User: The target is a bacterial HTH hxlR-type domain-containing protein: MNKSPGRWRRQPTPAAFVVLSDLLGRRWALRVIWELRGGALTFRALQAACGRISPSVLQARIHELSRLGIIERIPRLGYRLSASGEQLFLNLESLCDWAAGPEVAPKLKW

The starting nanobody is: EVQLLESGGGLVQPGGSLRLSCAASGFTISSYAMYWVRQAPGKGPEWVSTIPSSSGKTYYADSVKGRFTISRDNSKNTLYLQMNSLRAEDTAVYYCAKLGWDEDGLLFTYRGQGTLVTVSS

In silico complex, binder last:
């Protein structure tokens, strides 16, 4: 990121934060990414892996994630994480480790 | 159908050891973070330990660090808790647990019926 020092009043790039917030704020979005971590799944297999997600909601999530280049359709095989999606997953994995550890786990309803 | 079956509990003297097992079915244990939780008599559930799906780092409550070790055997779809240097305050019903989603996509915890560990002279 090459920002001019003489114009330091600019805010951090809100577009990246808006994209992340919009993506992560939708129900099932993280779940769809998670379930594709092991390879391509057909629509039906992905729906089953996600549990009781409706077809219309899953279709919307797939459309949204595909438009952002996070997942891609592979003819006859279904959907998989793109190279960009795999990089996103690695970053999300660090967040999942945090949620699985002592900062969050003790506070869950066990 | 997700099922978790804990075993290996029993009566042990202070300073002793036990190894708890949790046989899982209905899902692949390596694909999810797995947890041990315990509930002492008259108290609420207490998180004990986590093994993440990545298996890179395990986590422990401060009360058990250095004494308990969480592990799993993916070929047997089984989670373990090795408990060493047991103390009276470790007396509890121990549950293995998994997080999931209910019908509405809200957070839901799965746990088994538990296995009783009693540490007493």
């Amino acid at each position: 990121m090459n920002k001019s020092p003489g114009r330091w009043r600019r805010q951090p790039t809100p577009a990246a934060f808006v994209v992340l917030s919009d993506l992560l704020g939708r129900r099932w979005a993280l779940r769809v990414i998670w379930e594709l971590r092991g390879g391509a799944l057909t629509f039906r297999a992905l729906q089953a892996a996600c549990g009781r997600i409706s077809p219309s909601v899953l279709q919307a999530r797939i459309h949204e994630l595909s438009r952002l280049g996070i997942i891609e359709r592979i003819p006859r095989l279904g959907y998989r994480l793109s190279a960009s999606g795999e990089q996103l997953f690695l970053n999300l994995e660090s967040l999942c480790d945090w949620a699985a550890g002592p900062e969050v786990a003790p506070k869950l309803k066990w | 159908e997700v099922q978790l079956l804990e075993s290996g509990g029993g009566l042990v003297q202070p300073g002793g050891s036990l190894r708890l097992s949790c046989a899982a079915s209905g899902f692949t244990i390596s694909s999810y973070a797995m947890y041990w939780v315990r509930q002492a008599p008259g108290k609420g559930p207490e998180w004990v330990s986590t093994i993440p799906s990545s298996s890179g780092k395990t986590y422990y409550a401060d009360s058990v660090k250095g004494r308990f070790t969480i592990s799993r055997d993916n070929s047997k779809n089984t989670l373990y808790l090795q408990m060493n240097s047991l103390r009276a305050e470790d007396t509890a019903v121990y549950y293995c647990a998994k997080l999931g989603w209910d019908e509405d996509g809200l957070l839901f915890t799965y746990r088994g019926q538990g296995t009783l560990v009693t540490v007493s002279s």

Where do they meet?

Model: Every structure and outcome here is computed, and none is measured in an assay. Numbering runs sequentially along each chain.

Target Trp110 sits among binder Tyr35, Val37, Pro45, Ala97, Leu99 and Thr109. The binder's framework Trp47 and CDR2 cover the target stretch from Ala100 to Pro106. CDR3 reaches target Arg27, Arg31 and Arg52, while CDR1 meets target Arg37.

User: What do the binder substitutions P52V and G105N do?

Model: They are expected to enhance affinity, so this candidate becomes the current lead. In CDR3, Gly105 only grazes target Arg27 and Trp28, whereas Asn105 rests against Trp28 and hydrogen-bonds to target Arg31. In CDR2, Val52 meets target Asp97 more fully than proline does. An amide plausibly suits the aromatic and basic patch, though either substitution could be responsible.

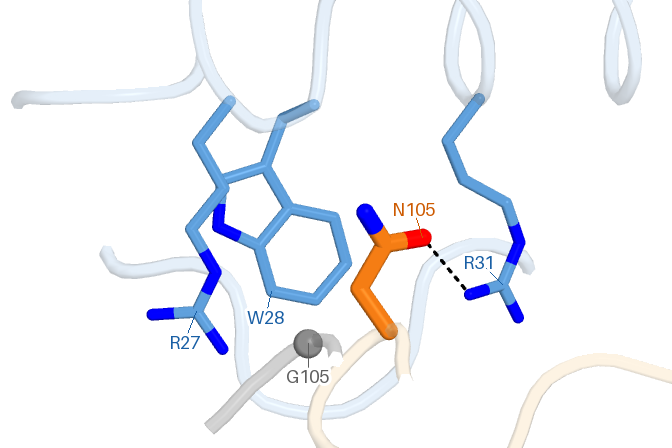
G105N is shown with the old side chain gray, the new one orange, and target Arg27, Trp28 and Arg31 blue. Throughout, dashed lines are the polar contacts of just the one model drawn; the text follows the consensus of the predictions, so the two can differ.

User: What about S53H, W101F and E103W?

Model: Predicted affinity is lower than the current lead's. CDR2 His53 reaches target Trp34, but CDR3 Phe101 loses the tryptophan's contacts with target Arg31 and Trp34. Binder Trp103 lies against target Trp28 and Arg52, giving up the glutamate's salt bridge and backbone hydrogen bond to Arg52. The new packing apparently cannot repay those losses.

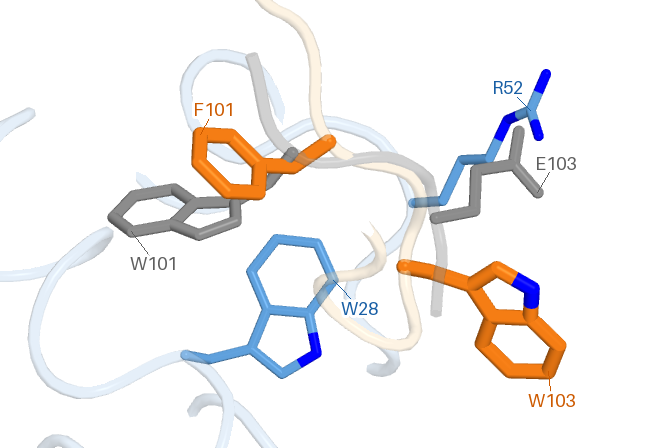
E103W and W101F appear near target Trp28 and Arg52, with the old binder laid onto the new pose.

User: And V52P with T109K?

Model: Predicted affinity is about the same, and the current lead stays. CDR3 Lys109 keeps the threonine's hydrogen bond to the target backbone but leans on target Lys109 instead of Trp110. Binder Pro52 withdraws from target Asp97, hinting that the valine matters little, unless the lysine compensates.

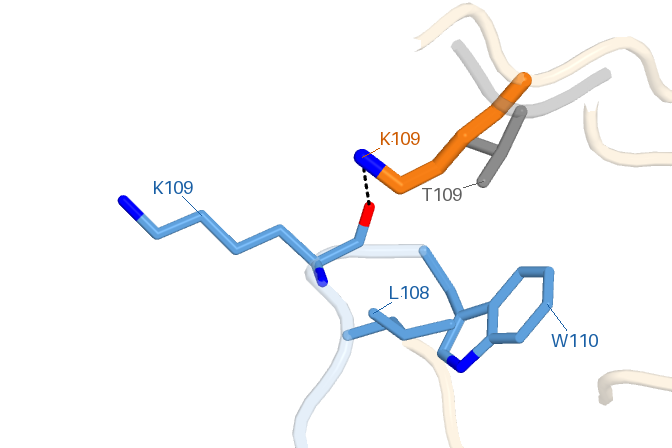
T109K is drawn beside target Leu108, Lys109 and Trp110.

User: How do D102Y and D104R fare?

Model: This candidate is expected to be a weaker binder. In CDR3, Asp102 makes a backbone hydrogen bond to target Arg31, while Asp104 makes one to target Arg27 and a salt bridge with Arg52. All three disappear and the pose shifts. A positive charge probably sits poorly among these arginines.

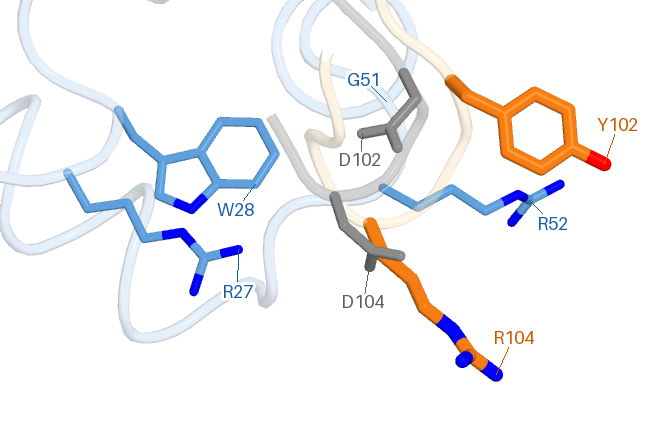
D104R and D102Y are shown with target Arg27, Trp28 and Arg52.

User: What if those positions take D102R and D104A?

Model: That is also a predicted loss. Binder Arg102 scarcely reaches target Arg31, and binder Ala104 touches target Trp28 but cannot pair with Arg52. Binder Asn105 loses its contacts too, suggesting that the aspartates help seat the whole loop.

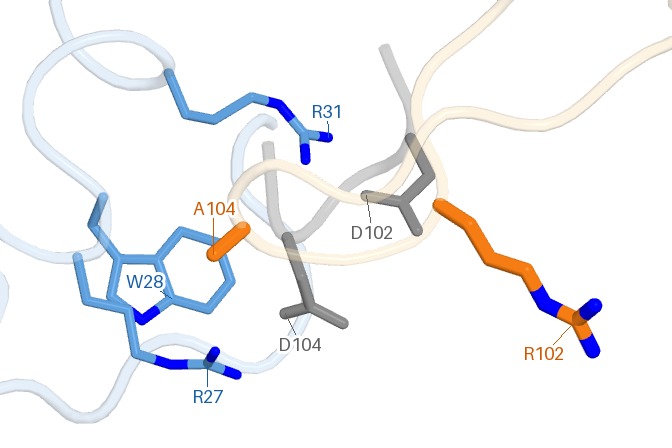
D104A and D102R appear near target Arg27, Trp28 and Arg31, with the old binder laid onto the new pose.

User: What happens with Y59Q and D102A?

Model: Predicted affinity is far lower. In the current lead, CDR2 Tyr59 covers target Ala100, Gly101 and Pro102, a surface suited to a flat ring, and binder Asp102 bonds to target Arg31. The candidate cannot be placed reliably, so its contacts offer no explanation.

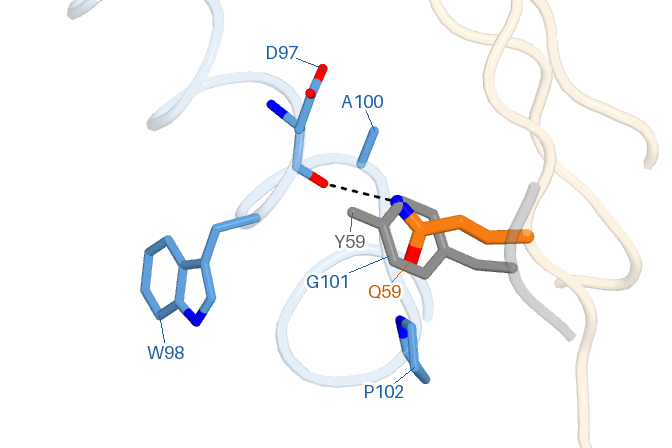
Y59Q is shown by target Ala100, Gly101 and Pro102.

User: And W101E with D104L?

Model: These are expected to reduce affinity sharply. They remove the binder's indole from target Arg31 and Trp34 and its carboxylate from target Arg52. Either could matter, but no dependable binding arrangement emerges to inspect.

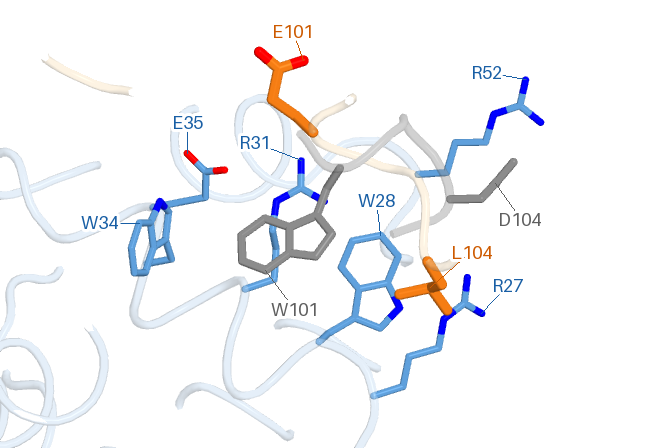
D104L and W101E are laid onto the earlier design's pose, near target Arg27, Arg31, Trp34 and Arg52.

User: How about V52L and W101F?

Model: The pair gives a predicted loss. Binder Leu52 meets target Asp97 as valine does, while binder Phe101 keeps target Arg31 but loses Trp34. Binder Asp102 also drops its hydrogen bond. The larger indole may be needed to span both target residues.

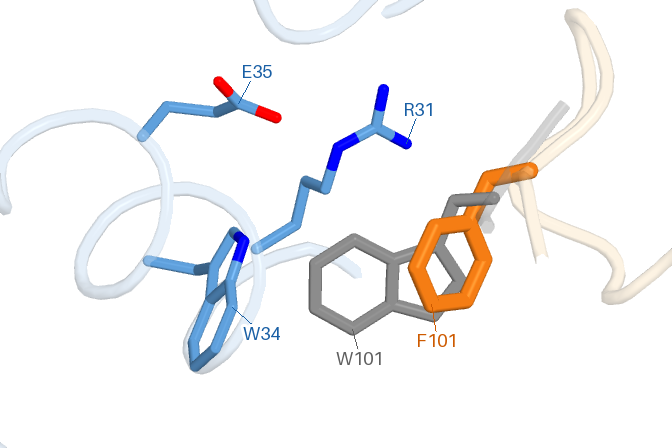
W101F is drawn with target Arg31, Trp34 and Glu35.

User: What do Y32E, E103D and T109Y give?

Model: This candidate is expected to be a stronger binder, and all three substitutions carry forward. CDR1 Glu32 forms a salt bridge with target Arg37, where tyrosine has no lasting contact. Binder Asp103 loses the salt bridge to target Arg52 but keeps the backbone bond and adds contact with Gly51. Binder Tyr109 retains the threonine's hydrogen bond and spreads across target Leu108, Lys109 and Trp110. Their separate contributions are unknown.

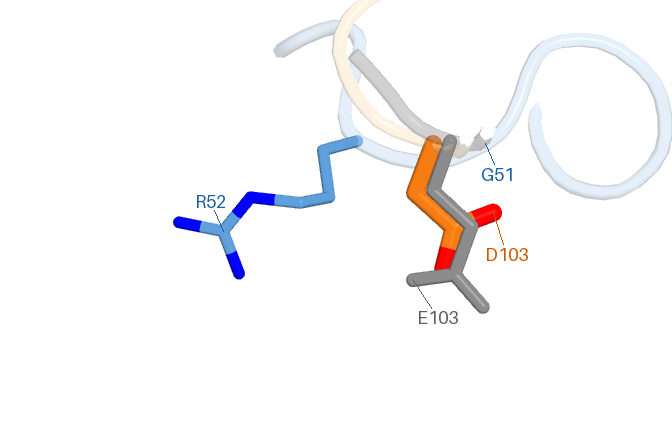
E103D is shown beside target Gly51 and Arg52.

User: What about E32Y, N105H and Y109F?

Model: The predicted loss is large. Binder Tyr32 gives up the salt bridge to target Arg37, and binder His105 loses hold of target Trp28 and Arg31. Binder Phe109 loses target Leu108 and the backbone hydrogen bond, so three regions suffer together.

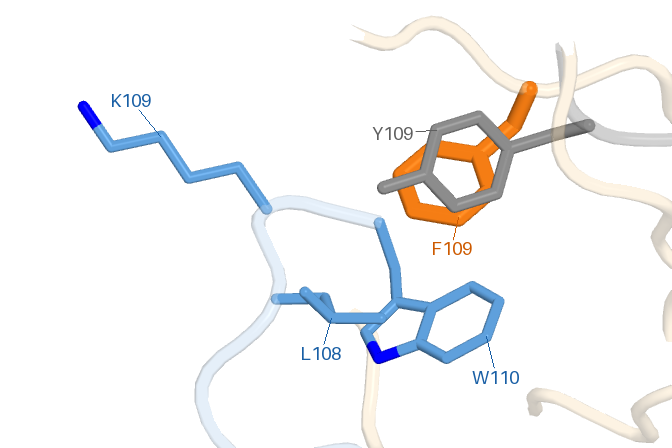
Y109F appears with target Leu108, Lys109 and Trp110.

User: And N105G with Y109I?

Model: Predicted affinity is lower. Binder Gly105 merely brushes the patch that asparagine engages, and binder Ile109 keeps only target Trp110. Both smaller residues seem to leave useful surface uncovered.

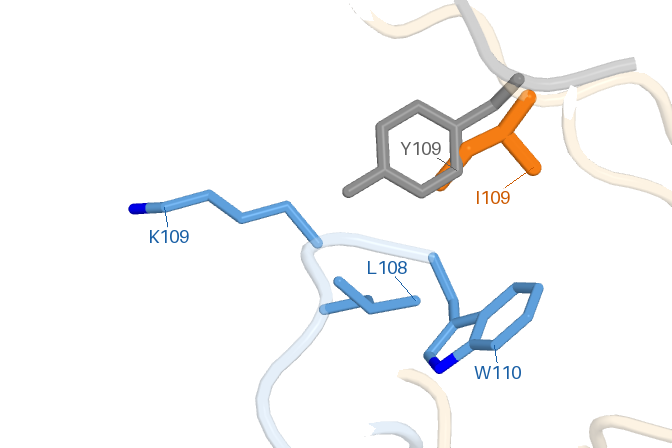
Y109I appears with target Leu108, Lys109 and Trp110.

User: How do L99F, D103Q and D104Q compare?

Model: They are expected to reduce affinity. Both glutamines preserve the backbone hydrogen bonds, but neutral binder Gln104 lacks the salt bridge to target Arg52. CDR3 Phe99 gains target Leu108, while binder Tyr109 loses it and binder Ala97 loses target Trp110, perhaps through crowding.

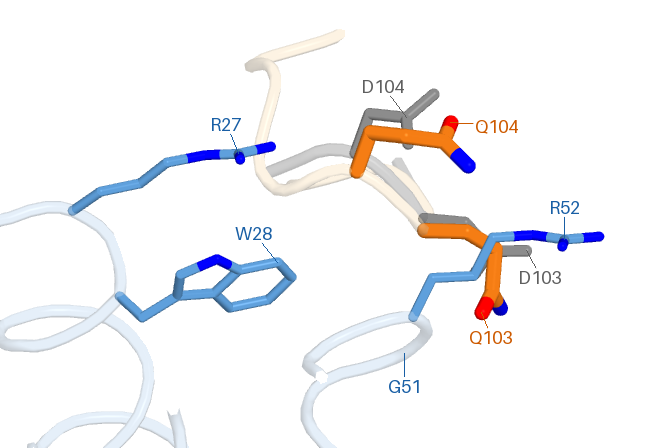
D103Q and D104Q are drawn near target Arg27, Gly51 and Arg52.

User: What follows from S31G, W101L and D104P?

Model: A much weaker binder is expected. CDR1 Gly31, like serine, hardly meets the target. Binder Leu101 trades packing against target Arg31 and Trp34 for a backbone hydrogen bond to Arg31. Binder Pro104 touches target Arg27 but loses the aspartate's hydrogen bond and salt bridge. Neighbouring CDR3 contacts go too, possibly because proline constrains the loop.

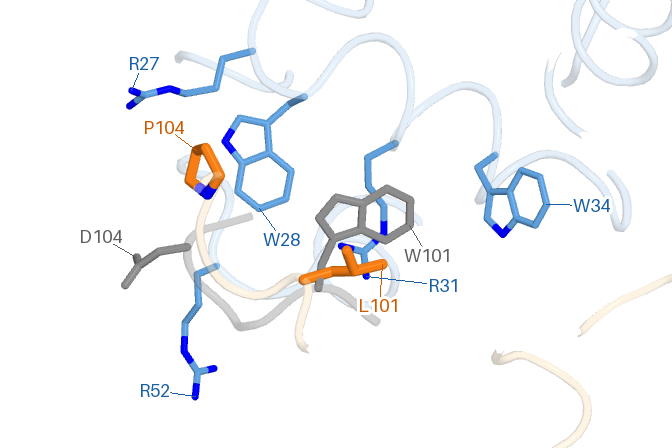
W101L and D104P are shown with target Arg27, Arg31, Trp34 and Arg52.

User: What about Y35Q and N105V?

Model: Predicted affinity falls steeply. CDR1 Gln35 keeps target Trp110 but loses the tyrosine's contact with Ala100. Binder Val105 has no amide to offer target Arg31 and also leaves Trp28, and several CDR3 contacts rearrange.

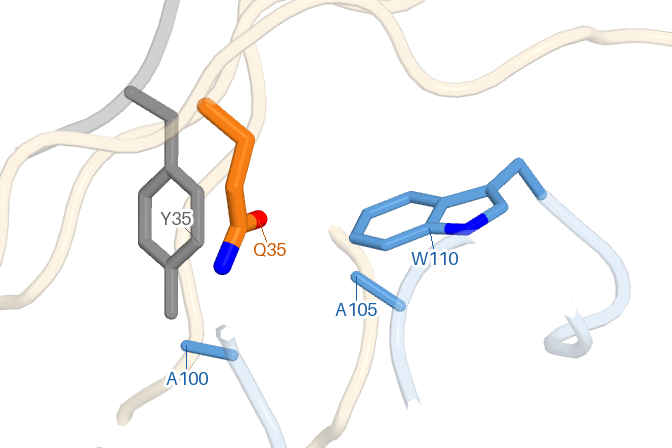
Y35Q is drawn among target Ala100, Ala105 and Trp110.

User: And D103E with Y109F?

Model: These bring a predicted loss. Binder Glu103 keeps target Arg52 but loses Gly51. Binder Phe109 loses its packing and hydrogen bond with target Lys109, and binder Ala97 and Leu99 slip off target Trp110. Even conservative changes appear able to loosen this fit.

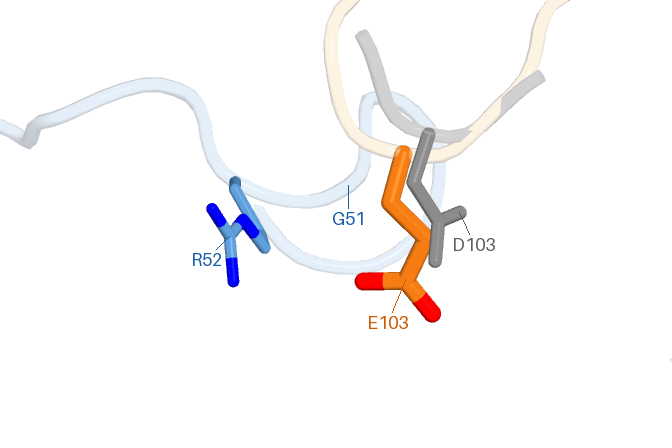
D103E is shown beside target Gly51 and Arg52.

User: How do V52Y and Y59R fare?

Model: They are expected to reduce affinity greatly, and the candidate has no trustworthy placement. Tyrosine might be too bulky where binder Val52 meets target Asp97, and arginine may poorly replace the ring over target Gly101 and Pro102, but both ideas are conjecture.

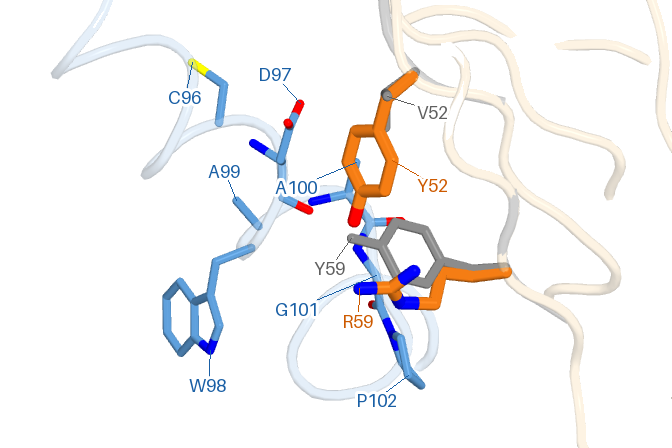
V52Y and Y59R are laid onto the earlier design's pose, near target Asp97, Gly101 and Pro102.

User: What do I29F and S31D do?

Model: They give a predicted gain, making this the current lead. In CDR1, Ser31 only skims target Trp34 and Arg37, whereas Asp31 presses against Trp34 and forms a salt bridge with Arg37. Charge pairing is a plausible reason. Binder position 29 has no steady contact before or after, although phenylalanine could help shape the loop.

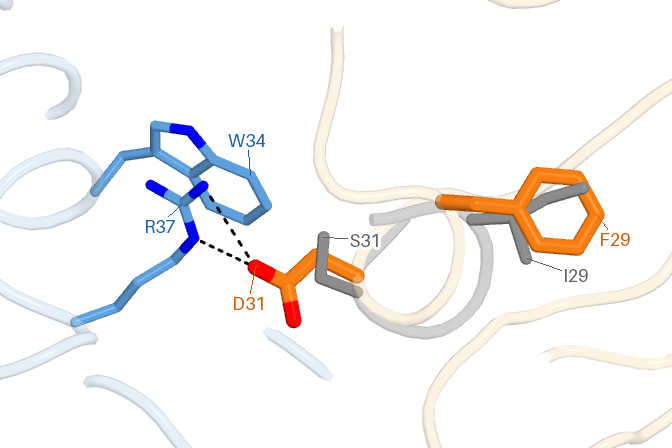
S31D and I29F appear with target Trp34 and Arg37.

User: What about Y35T and T50K?

Model: Predicted affinity is much lower. In the current lead, Tyr35 bridges target Ala100 and Trp110, and CDR2 Thr50 hydrogen-bonds to the backbone of target Ala100. A long lysine may not fit there, but the candidate's position is too uncertain to tell.

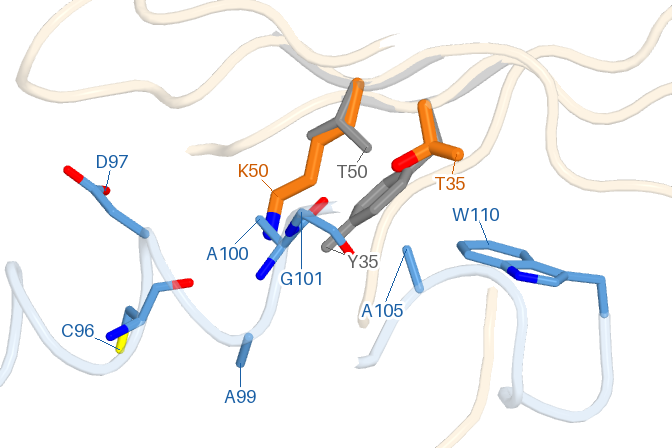
T50K and Y35T are laid onto the earlier design's pose, near target Ala100 and Trp110.

User: And N105H with Y109F?

Model: This candidate is expected to be a far weaker binder. Both new residues preserve the packing, yet the hydrogen bonds to target Arg31 and the backbone of target Lys109 vanish. That suggests these polar links matter, without showing which matters more.

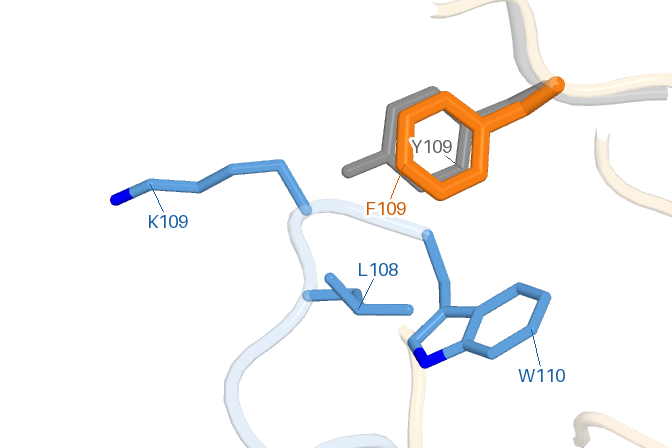
Y109F is drawn beside target Leu108, Lys109 and Trp110.

User: Which design is best overall?

Model: The design carrying I29F, S31D, Y32E, P52V, E103D, G105N and T109Y has far higher predicted affinity than the start, with moderate confidence in its modelled interface. Its sequence is: EVQLLESGGGLVQPGGSLRLSCAASGFTFSDEAMYWVRQAPGKGPEWVSTIVSSSGKTYYADSVKGRFTISRDNSKNTLYLQMNSLRAEDTAVYYCAKLGWDDDNLLFYYRGQGTLVTVSS

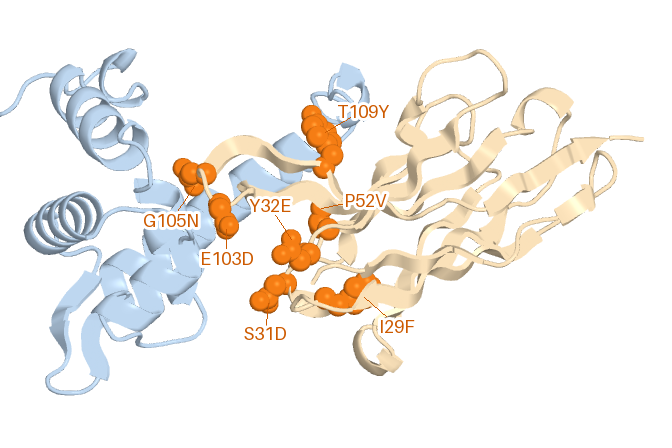
The whole complex shows the target pale blue, the binder pale orange, and side chains that differ from the start as orange spheres.

User: What does this target want from a binder?

Model: The predictions favor acidic residues facing the target's arginines: binder Asp31 at target Arg37, and binder Asp102 to Asp104 along target Arg27, Arg31 and Arg52. Nearby, they favor the large indole of binder Trp101 and the hydrogen-bonding amide of Asn105.

Around target Trp110, they favor binder Tyr35, Leu99 and Tyr109 alongside the hydrophobic framework. In CDR2, they favor compact residues at 50 and 52 and tyrosine at 59.

Predicted affinity is lower when candidates put positive or neutral residues in place of the CDR3 acids, shrink binder Trp101, or keep packing at the expense of hydrogen bonds. Because every candidate combines substitutions, each single-position preference remains an inference.